# Reading a recombinase surface, one mutation at a time

The patch of target covered here is a mixed one. Two aromatic side chains stand out on a loop and the strand that follows it. Beside them runs a helix rich in arginine, and a second helix, near the end of the chain, offers threonine, leucine and asparagine. Off to one side, a glutamate and a lysine sit next to each other. A binder has to satisfy greasy, polar and charged neighbors all at once.

The target is a recombinase from Bacteroidales, and the sequence shown may be only one domain of it. The binder is a minibinder, a small protein built from helices. All the structures and effects described here are what a structure prediction model expects, not measurements, and real binding may differ.

Target sequence: MWWNRQKKTSPTTPRGRKIARLDRIFSQYIRRRDCGFAYGFCISCGRVIYYNKCDAGHYINRRHMATRYDEMNVNAQCIQCNRFTEGNIQGYRLGLIEKVGEKNVEMLEIKRFNSCKLTDAELDILIDLFKKKLETLEKNQVFLQ

Starting binder sequence: EIPLEELRKALRRMARVLKRRYERRLREAGASPEEISEKSEKALFSIAENYYRAYGFEKLLEYVKR

In the starting design, Leu7 and Leu11 on the binder's first helix rest against target Leu144, and Arg24 and Arg25 form salt bridges with target Glu98. The third helix lies over target Tyr39 and Phe41. At the far end of the binder, Tyr63 and Arg66 meet the target around Lys99. Each step below changes one or two binder residues and is compared with the best design so far, the baseline.

## Step 1: Asn50Tyr and Ala54His

Asn50Tyr and Ala54His both fall on the binder's third helix. Together they are expected to reduce affinity sharply relative to the starting design, which is the first baseline. There, the side chain of Asn50 hydrogen-bonds to the target's backbone at Asp34 and Tyr39, and Ala54 sits against target Arg33. With both mutations, the model no longer places the binder with confidence, so no new contacts can be read. Both replacements are much bulkier, and crowding may be the problem, though the pair can't be separated. The baseline stays as it was.

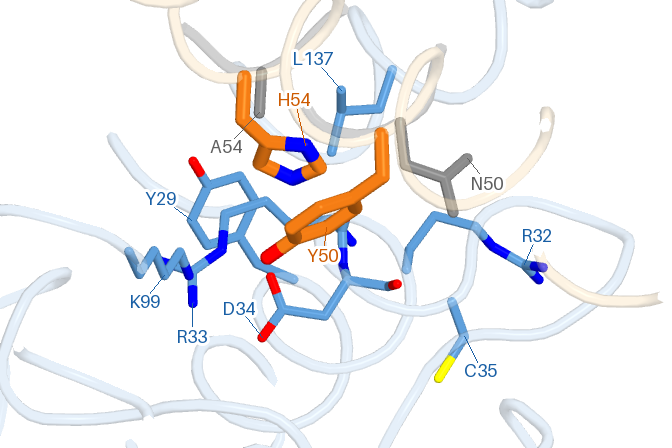
Asn50Tyr and Ala54His laid onto the earlier design's pose, with the old side chains in gray, the new ones in orange and target residues including Arg33, Asp34 and Leu137 in blue. Here and below, any dashes link polar atoms that lie close in one sampled model; the text follows the consensus of the predictions, so the two can differ.

## Step 2: Arg21Asn and Ile47Ser

Arg21Asn is on the first helix and Ile47Ser on the third. The pair is computed to be strongly unfavorable. In the baseline, Arg21 lies along target Glu98, and Ile47 nestles against Tyr39, Gly40 and Phe41. The mutations remove a positive charge near an acidic residue and a greasy side chain near two aromatic ones. Either loss could plausibly hurt, and the predicted pose is too uncertain to say which matters more. The starting design is still the baseline.

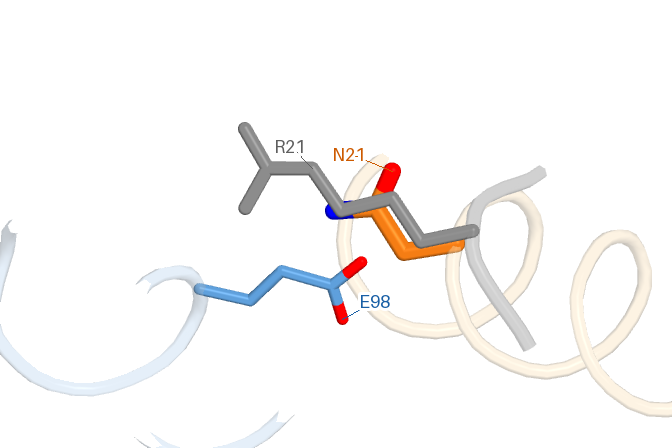
Arg21Asn laid onto the earlier design's pose, near target Glu98.

## Step 3: Arg25Phe and Lys39Arg

Here Arg25Phe, on the first helix, is paired with Lys39Arg, in the loop before the third. By the score, the double mutant is far inferior to the baseline. Arg25 is a busy residue: it forms a salt bridge with target Glu98, its side chain hydrogen-bonds to the backbone of Ser44 and Gly91, and it rests on Leu94. Lys39 lies against Phe41 and hydrogen-bonds through its side chain to the backbone of Gly46. Phe25 can't form a salt bridge, which may account for much of the damage, but the binding pose is lost and Lys39Arg isn't tested alone. Nothing is carried forward.

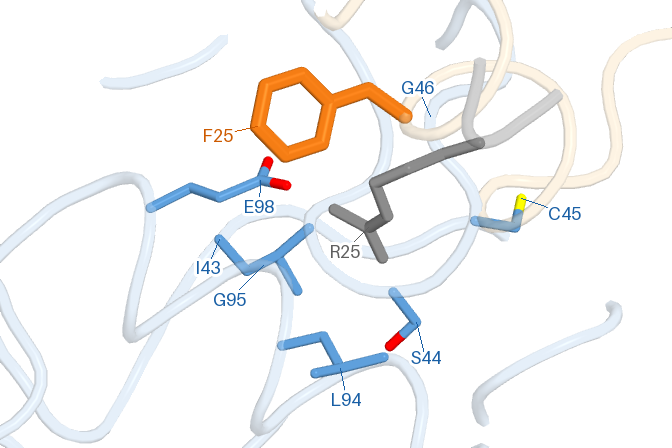
Arg25Phe laid onto the earlier design's pose, with target residues including Ser44, Leu94 and Glu98.

## Step 4: Ala29Gln and Ala43Asp

Ala29Gln sits near the end of the first helix, and Ala43Asp near the start of the third. This pair is expected to enhance affinity, and it becomes the new baseline. Ala43 only rests against target Tyr39. Asp43 keeps that contact and adds hydrogen bonds to Tyr39 from both its backbone and its side chain. Position 29 has no lasting contact with the target before or after, while Tyr22 loses its contact with Phe41. The new polar contacts at Tyr39 are a likely source of the gain, but the mutations aren't separated.

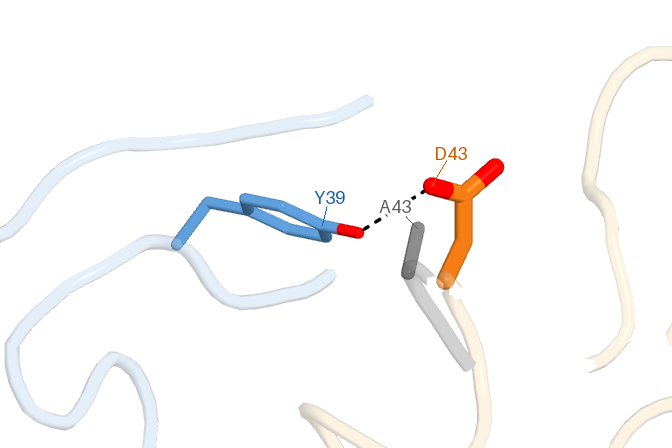
Ala43Asp beside target Tyr39.

## Step 5: Arg21Lys

Arg21Lys is a single mutation on the first helix that keeps the positive charge. It is inferior to the baseline by the score. In the current baseline, Arg21 only grazes target Glu98, whereas Lys21 lies more fully against it. The contacts therefore don't explain the result. What they do suggest is that a positive charge near Glu98 is not enough by itself. Arg21 is kept.

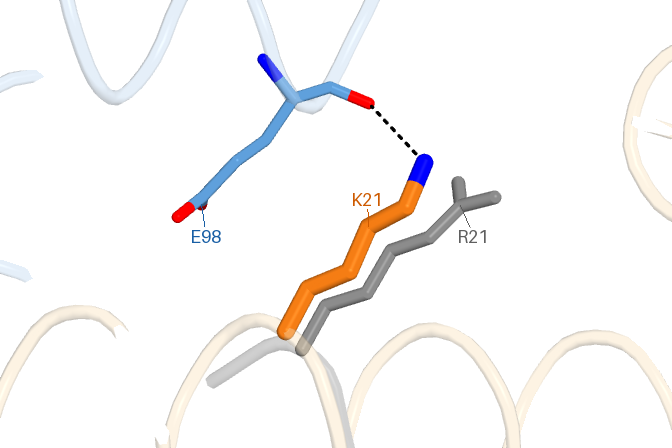
Arg21Lys beside target Glu98.

## Step 6: Leu11Gln and Arg53Thr

Leu11Gln changes the first helix and Arg53Thr the third. Affinity is expected to fall steeply with both in place. Leu11 rests on target Leu144, a greasy pairing that a polar glutamine suits less well. Arg53 reaches across Phe37, Leu137 and Asn140, and its side chain hydrogen-bonds to the backbone of Asn140 and Val142. Threonine is probably too short to cover that span. The pose becomes unreliable, the two effects stay entangled, and the step 4 design remains the baseline.

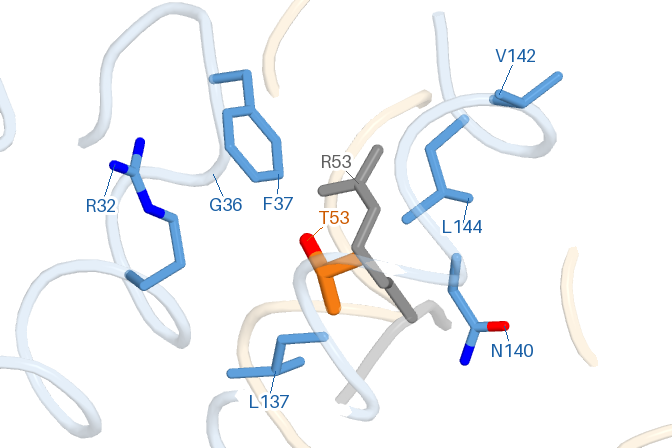
Arg53Thr near target residues including Phe37, Leu137, Asn140 and Val142.

## Step 7: Ile47Leu and Tyr63Asp

Ile47Leu, on the third helix, comes with Tyr63Asp, on the fourth. The combination is computed to be highly unfavorable against the baseline. Ile47 fits against target Tyr39, Gly40 and Phe41, and Tyr63 lies over Lys99. Leucine is as greasy as isoleucine but shaped differently, while aspartate gives up the aromatic ring altogether. Losing the ring may be the larger change, yet the model finds no trustworthy pose from which to judge. Both original residues stay.

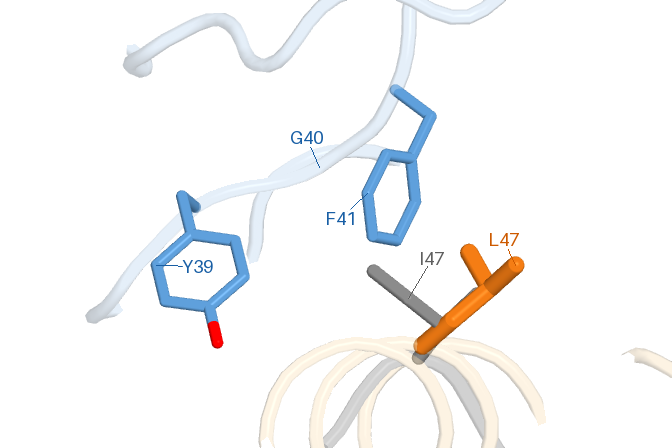
Ile47Leu near target Tyr39, Gly40 and Phe41.

## Step 8: Asn50Ser

Asn50Ser is a single mutation in the middle of the third helix. It is far inferior to the baseline by the score. The side chain of Asn50 hydrogen-bonds to the target's backbone at Asp34 and Tyr39. Serine is also polar but shorter, so it may not reach both places. Since nothing else changes, the predicted loss belongs to this position, and Asn50 is retained.

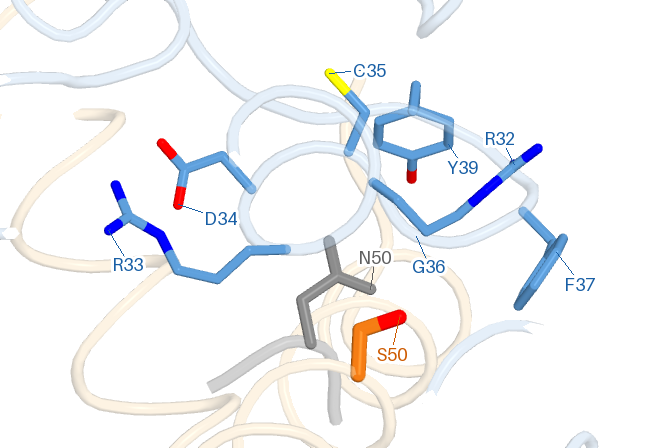
Asn50Ser among target residues including Arg33, Asp34 and Tyr39.

## Step 9: Arg8Trp and Arg12Thr

Arg8Trp and Arg12Thr lie one turn apart on the first helix. Together they are expected to reduce affinity severely. The side chain of Arg8 hydrogen-bonds to the backbone of target Leu144, while Arg12 has no lasting contact with the target. Tryptophan is large and mostly greasy, so it may be a poor stand-in for arginine here. With the binder's position now uncertain, that remains a guess, and Arg12Thr could contribute too. The baseline is unchanged.

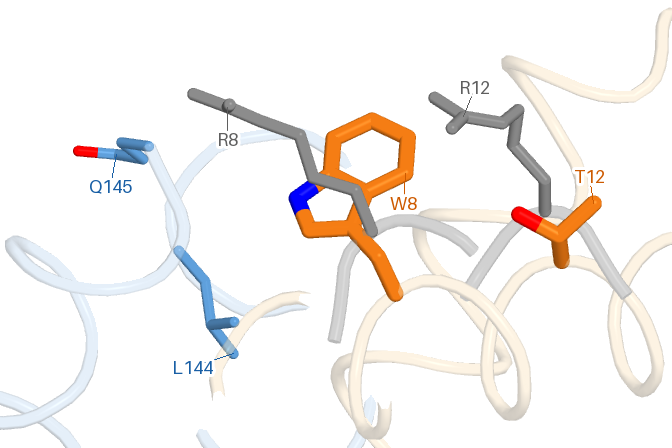
Arg8Trp and Arg12Thr near target Leu144 and Gln145.

## Step 10: Arg53Glu and Ala54His

Arg53Glu and Ala54His are neighbors on the third helix. The model rates this pair as strongly unfavorable. Arg53 rests against target Phe37, Leu137 and Asn140 and hydrogen-bonds through its side chain to the backbone of Asn140 and Val142. Ala54 sits against Arg33. Glutamate reverses the charge at position 53, and histidine brings bulk to a place held by a small alanine. Either could upset the fit, and no dependable pose emerges to tell them apart. The step 4 design stands.

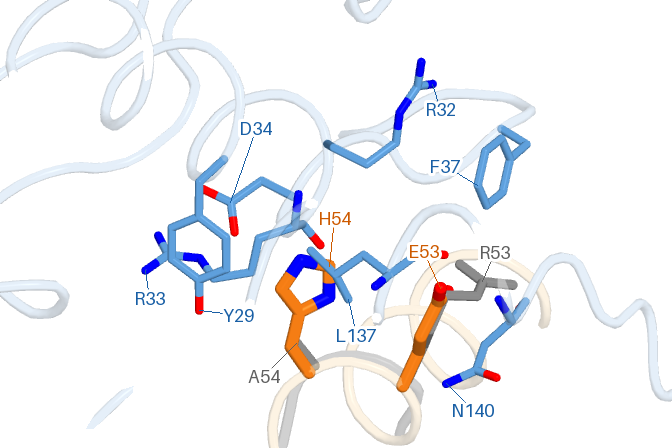
Arg53Glu and Ala54His laid onto the earlier design's pose, near target residues including Arg33, Phe37, Leu137 and Asn140.

## Step 11: Lys39Ser

Lys39Ser shortens a side chain in the loop before the third helix. It is computed to be neutral, about level with the baseline. Lys39 lies against target Phe41, while Ser39 just brushes Phe41 and Val48. Elsewhere there is some trading: Tyr22 returns to Phe41 and the side chain of Arg21 hydrogen-bonds to the backbone of Glu98, but Asp43 loses its contacts with Tyr39. These gains and losses may roughly cancel. With no clear advantage, Lys39 stays in the baseline.

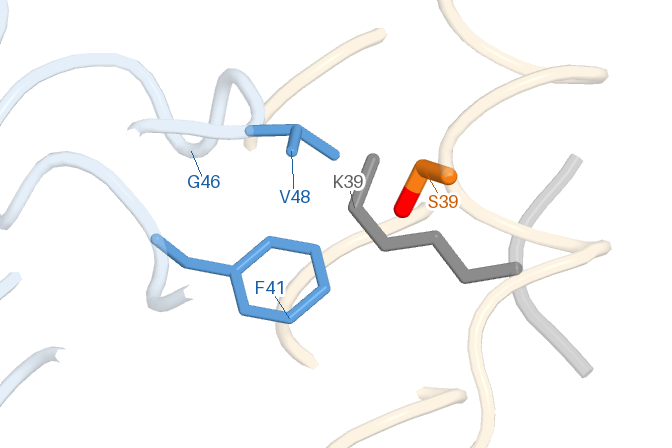
Lys39Ser near target Phe41, Gly46 and Val48.

## Step 12: Arg66Glu

Arg66Glu swaps a positive charge for a negative one at the binder's last residue. A large drop in affinity is expected. In the baseline, Arg66 makes only light contact with the target, from Ile97 to Gly101. Glutamate would bring a negative charge close to target Glu98, and repulsion there is a plausible reason for the loss. The model can't settle on a pose for the mutant, and Arg66 is kept.

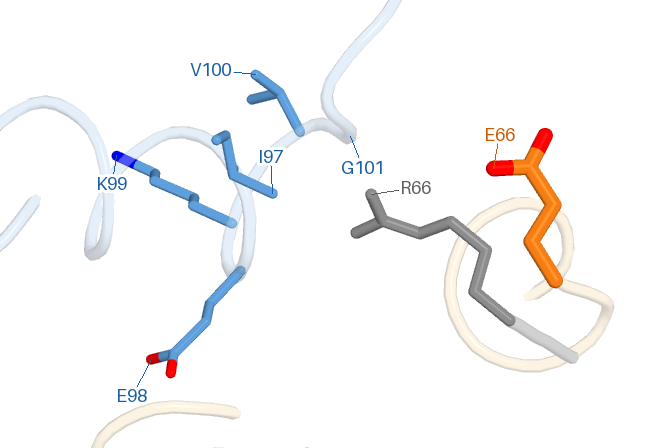
Arg66Glu near target Ile97, Glu98, Lys99, Val100 and Gly101.

## Step 13: Ser46Glu and Glu49Asp

Ser46Glu and Glu49Asp sit about one turn apart on the third helix. The pair is superior to the baseline by the score, and it is carried forward. Ser46 rests on target Tyr39. Glu46 lies against Gly36 instead, and its side chain hydrogen-bonds to the backbone of Phe37. Glu49 touches Phe143 and Leu144 and hydrogen-bonds to the backbone of Leu144, whereas the shorter Asp49 merely skims Asn140 and Val142.

The whole binder also shifts. Leu7, Arg8 and Leu11 let go of Leu144, while Tyr22 meets Phe41, Lys42 meets Leu144 and Asp43 meets Ala38. The new polar contact from Glu46 may help, but the shift and the second mutation prevent a firm assignment.

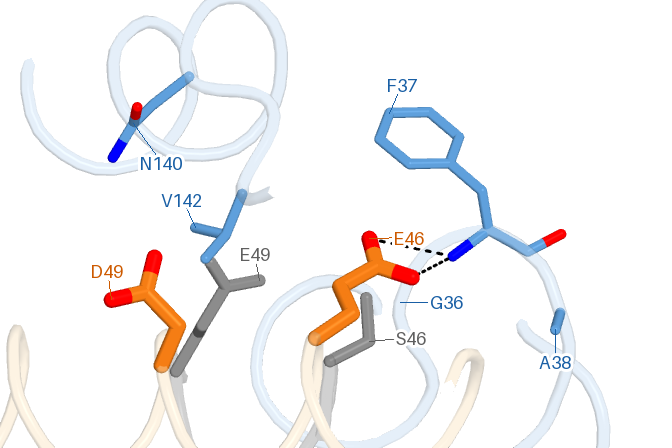
Ser46Glu and Glu49Asp, with the old binder laid onto the new pose, near target Gly36, Phe37, Ala38, Asn140 and Val142.

## Step 14: Arg21Thr and Lys42Leu

Arg21Thr is on the first helix, and Lys42Leu at the start of the third. Against the step 13 design, now the baseline, they are expected to reduce affinity. Thr21 still grazes target Glu98, as Arg21 does, but without a positive charge. Leu42 leaves Leu144 and rests on Tyr39. Losing the charge near Glu98 may matter more than the greasy contact gained, although the mutations aren't tested separately. Neither is kept.

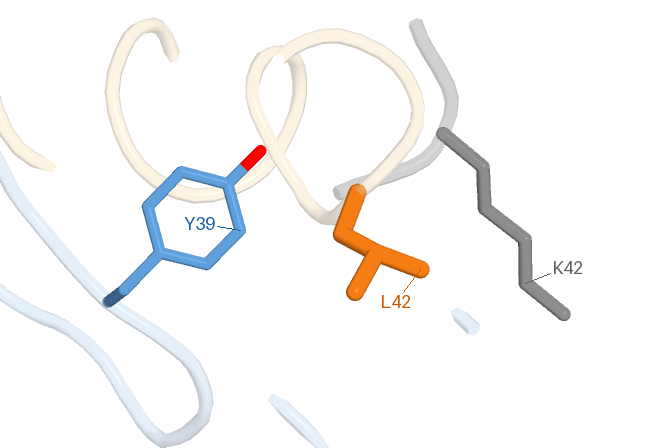
Lys42Leu, with the old binder laid onto the new pose, near target Tyr39.

## Step 15: Leu44Ile and Arg53Leu

Leu44Ile and Arg53Leu both alter the third helix. The model computes them to be very unfavorable as a pair. Leu44 rests against target Tyr39 and Phe41, but Ile44 keeps no lasting contact with the target. Leu53 holds on to Thr136, as Arg53 does, and adds Leu137. Asp49 also gains side-chain hydrogen bonds to the backbone of Val142 and Phe143, while Phe45 leaves Leu144. The loss of greasy contact at position 44 is one plausible cause, but Arg53Leu can't be excluded. The baseline holds.

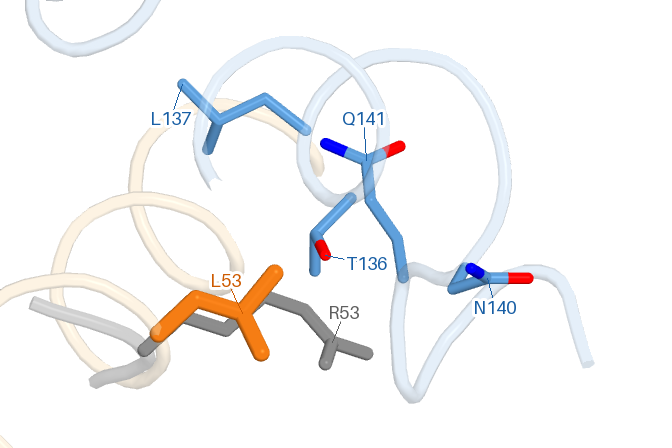
Arg53Leu near target Thr136, Leu137, Asn140 and Gln141.

## Step 16: Tyr51Glu

Tyr51Glu replaces an aromatic residue on the third helix with an acidic one. By the score, this single mutation is far inferior. Tyr51 lies against target Lys99, and its side chain hydrogen-bonds to the backbone there. Glutamate could attract the lysine's charge, but it has no ring to lay against it, and that may be the greater loss. The mutant's pose isn't predicted reliably. Tyr51 remains.

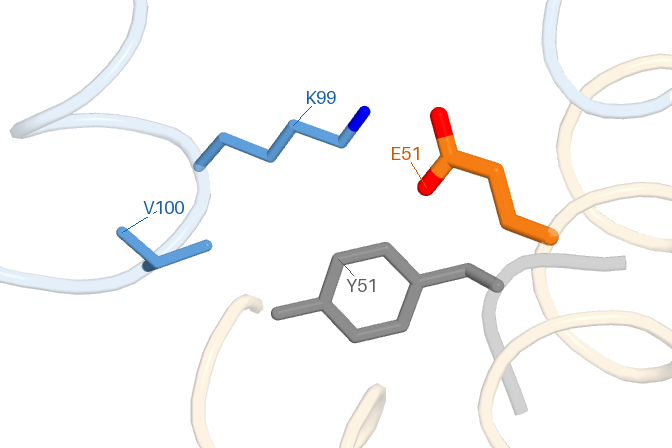
Tyr51Glu near target Lys99 and Val100.

## Step 17: Arg21His and Arg25Phe

Arg21His and Arg25Phe fall on the same face of the first helix. Affinity is expected to drop drastically. In the baseline, Arg21 skims target Glu98 and Arg25 forms a salt bridge with it. Phenylalanine has no charge, and histidine is at best partly charged, so the attraction to Glu98 is probably weakened. The uncertain pose leaves the two contributions mixed, and the step 13 design is still the baseline.

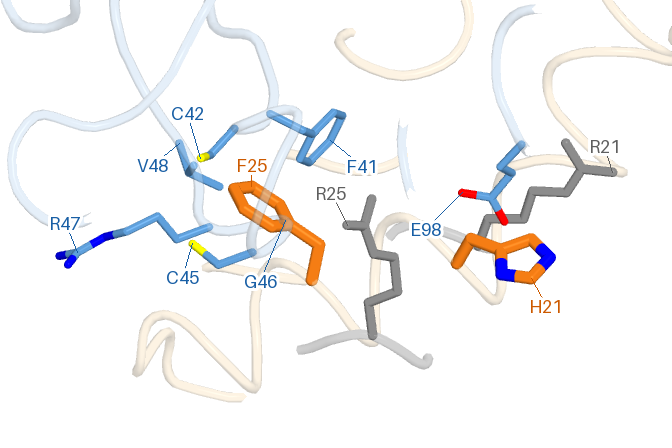
Arg21His and Arg25Phe laid onto the earlier design's pose, near target residues including Phe41, Arg47 and Glu98.

## Step 18: Lys39Ile

Lys39Ile puts a greasy, branched side chain in the loop before the third helix. It is computed to be highly favorable, and it becomes the new baseline. Lys39 rests on target Tyr39 and Val48, while Ile39 rests on Tyr39 and Phe41. Asp43 regains its hydrogen bond to Tyr39, and Lys42 lets go of Leu144. An uncharged, greasy side chain probably suits the two aromatic residues better than lysine does. As a single mutation, it earns the predicted gain by itself.

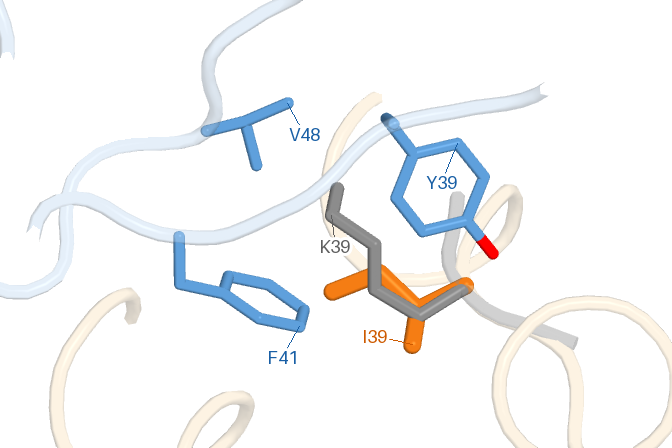
Lys39Ile near target Tyr39, Phe41 and Val48.

## The best design

The step 18 design is the overall best. It carries Ala29Gln, Ala43Asp, Ser46Glu, Glu49Asp and Lys39Ile, and it is expected to bind far better than the starting design.

Final binder sequence: EIPLEELRKALRRMARVLKRRYERRLREQGASPEEISEISEKDLFEIADNYYRAYGFEKLLEYVKR

In its predicted complex, Arg21 forms a salt bridge with target Glu98. Gln29, which had no lasting contact when it first appeared, now hydrogen-bonds through its side chain to the backbone of Cys45. Asn50 does the same to the backbone of Arg32 and Arg33.

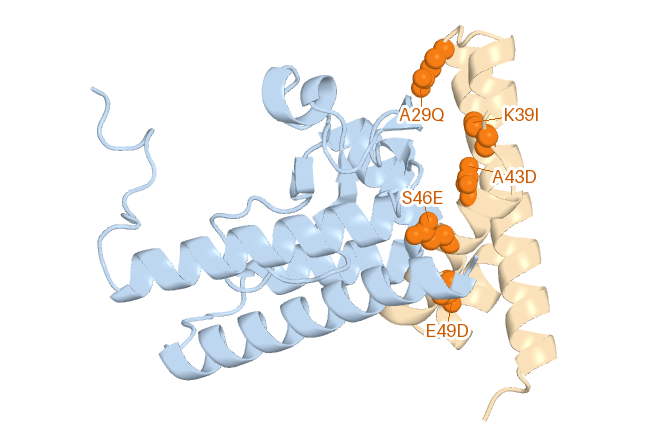
The whole final complex, with the target in pale blue, the binder in pale orange and the side chains that differ from the start shown as orange spheres.

## What this target wants from a binder

Around target Tyr39 and Phe41, the predictions favor a greasy side chain at binder position 39, where isoleucine clearly beats lysine and serine merely matches it. Ile47 and Leu44 are best left alone, though their replacements were only seen in pairs. Aspartate at 43 and glutamate at 46 add polar contacts along the target's loop from Gly36 to Tyr39, and each arrived in a favorable pair.

Near Glu98, the predictions favor arginine at position 21. Lysine alone is worse there, and asparagine, threonine and histidine all appear in losing pairs. Arg25 looks worth keeping too, although phenylalanine was never tested there by itself. A negative charge at position 66 is one to avoid.

Position 50 wants asparagine, whose side chain can reach the target's backbone; serine alone fails in the model, and tyrosine does so alongside another mutation. Position 51 wants tyrosine against Lys99. Arg53 and the small Ala54 also seem worth preserving, with the caution that every change to them came with a partner. Overall, the predictions favor greasy contact with the aromatic residues, positive charge facing Glu98, and well-placed polar side chains where the target's backbone is exposed.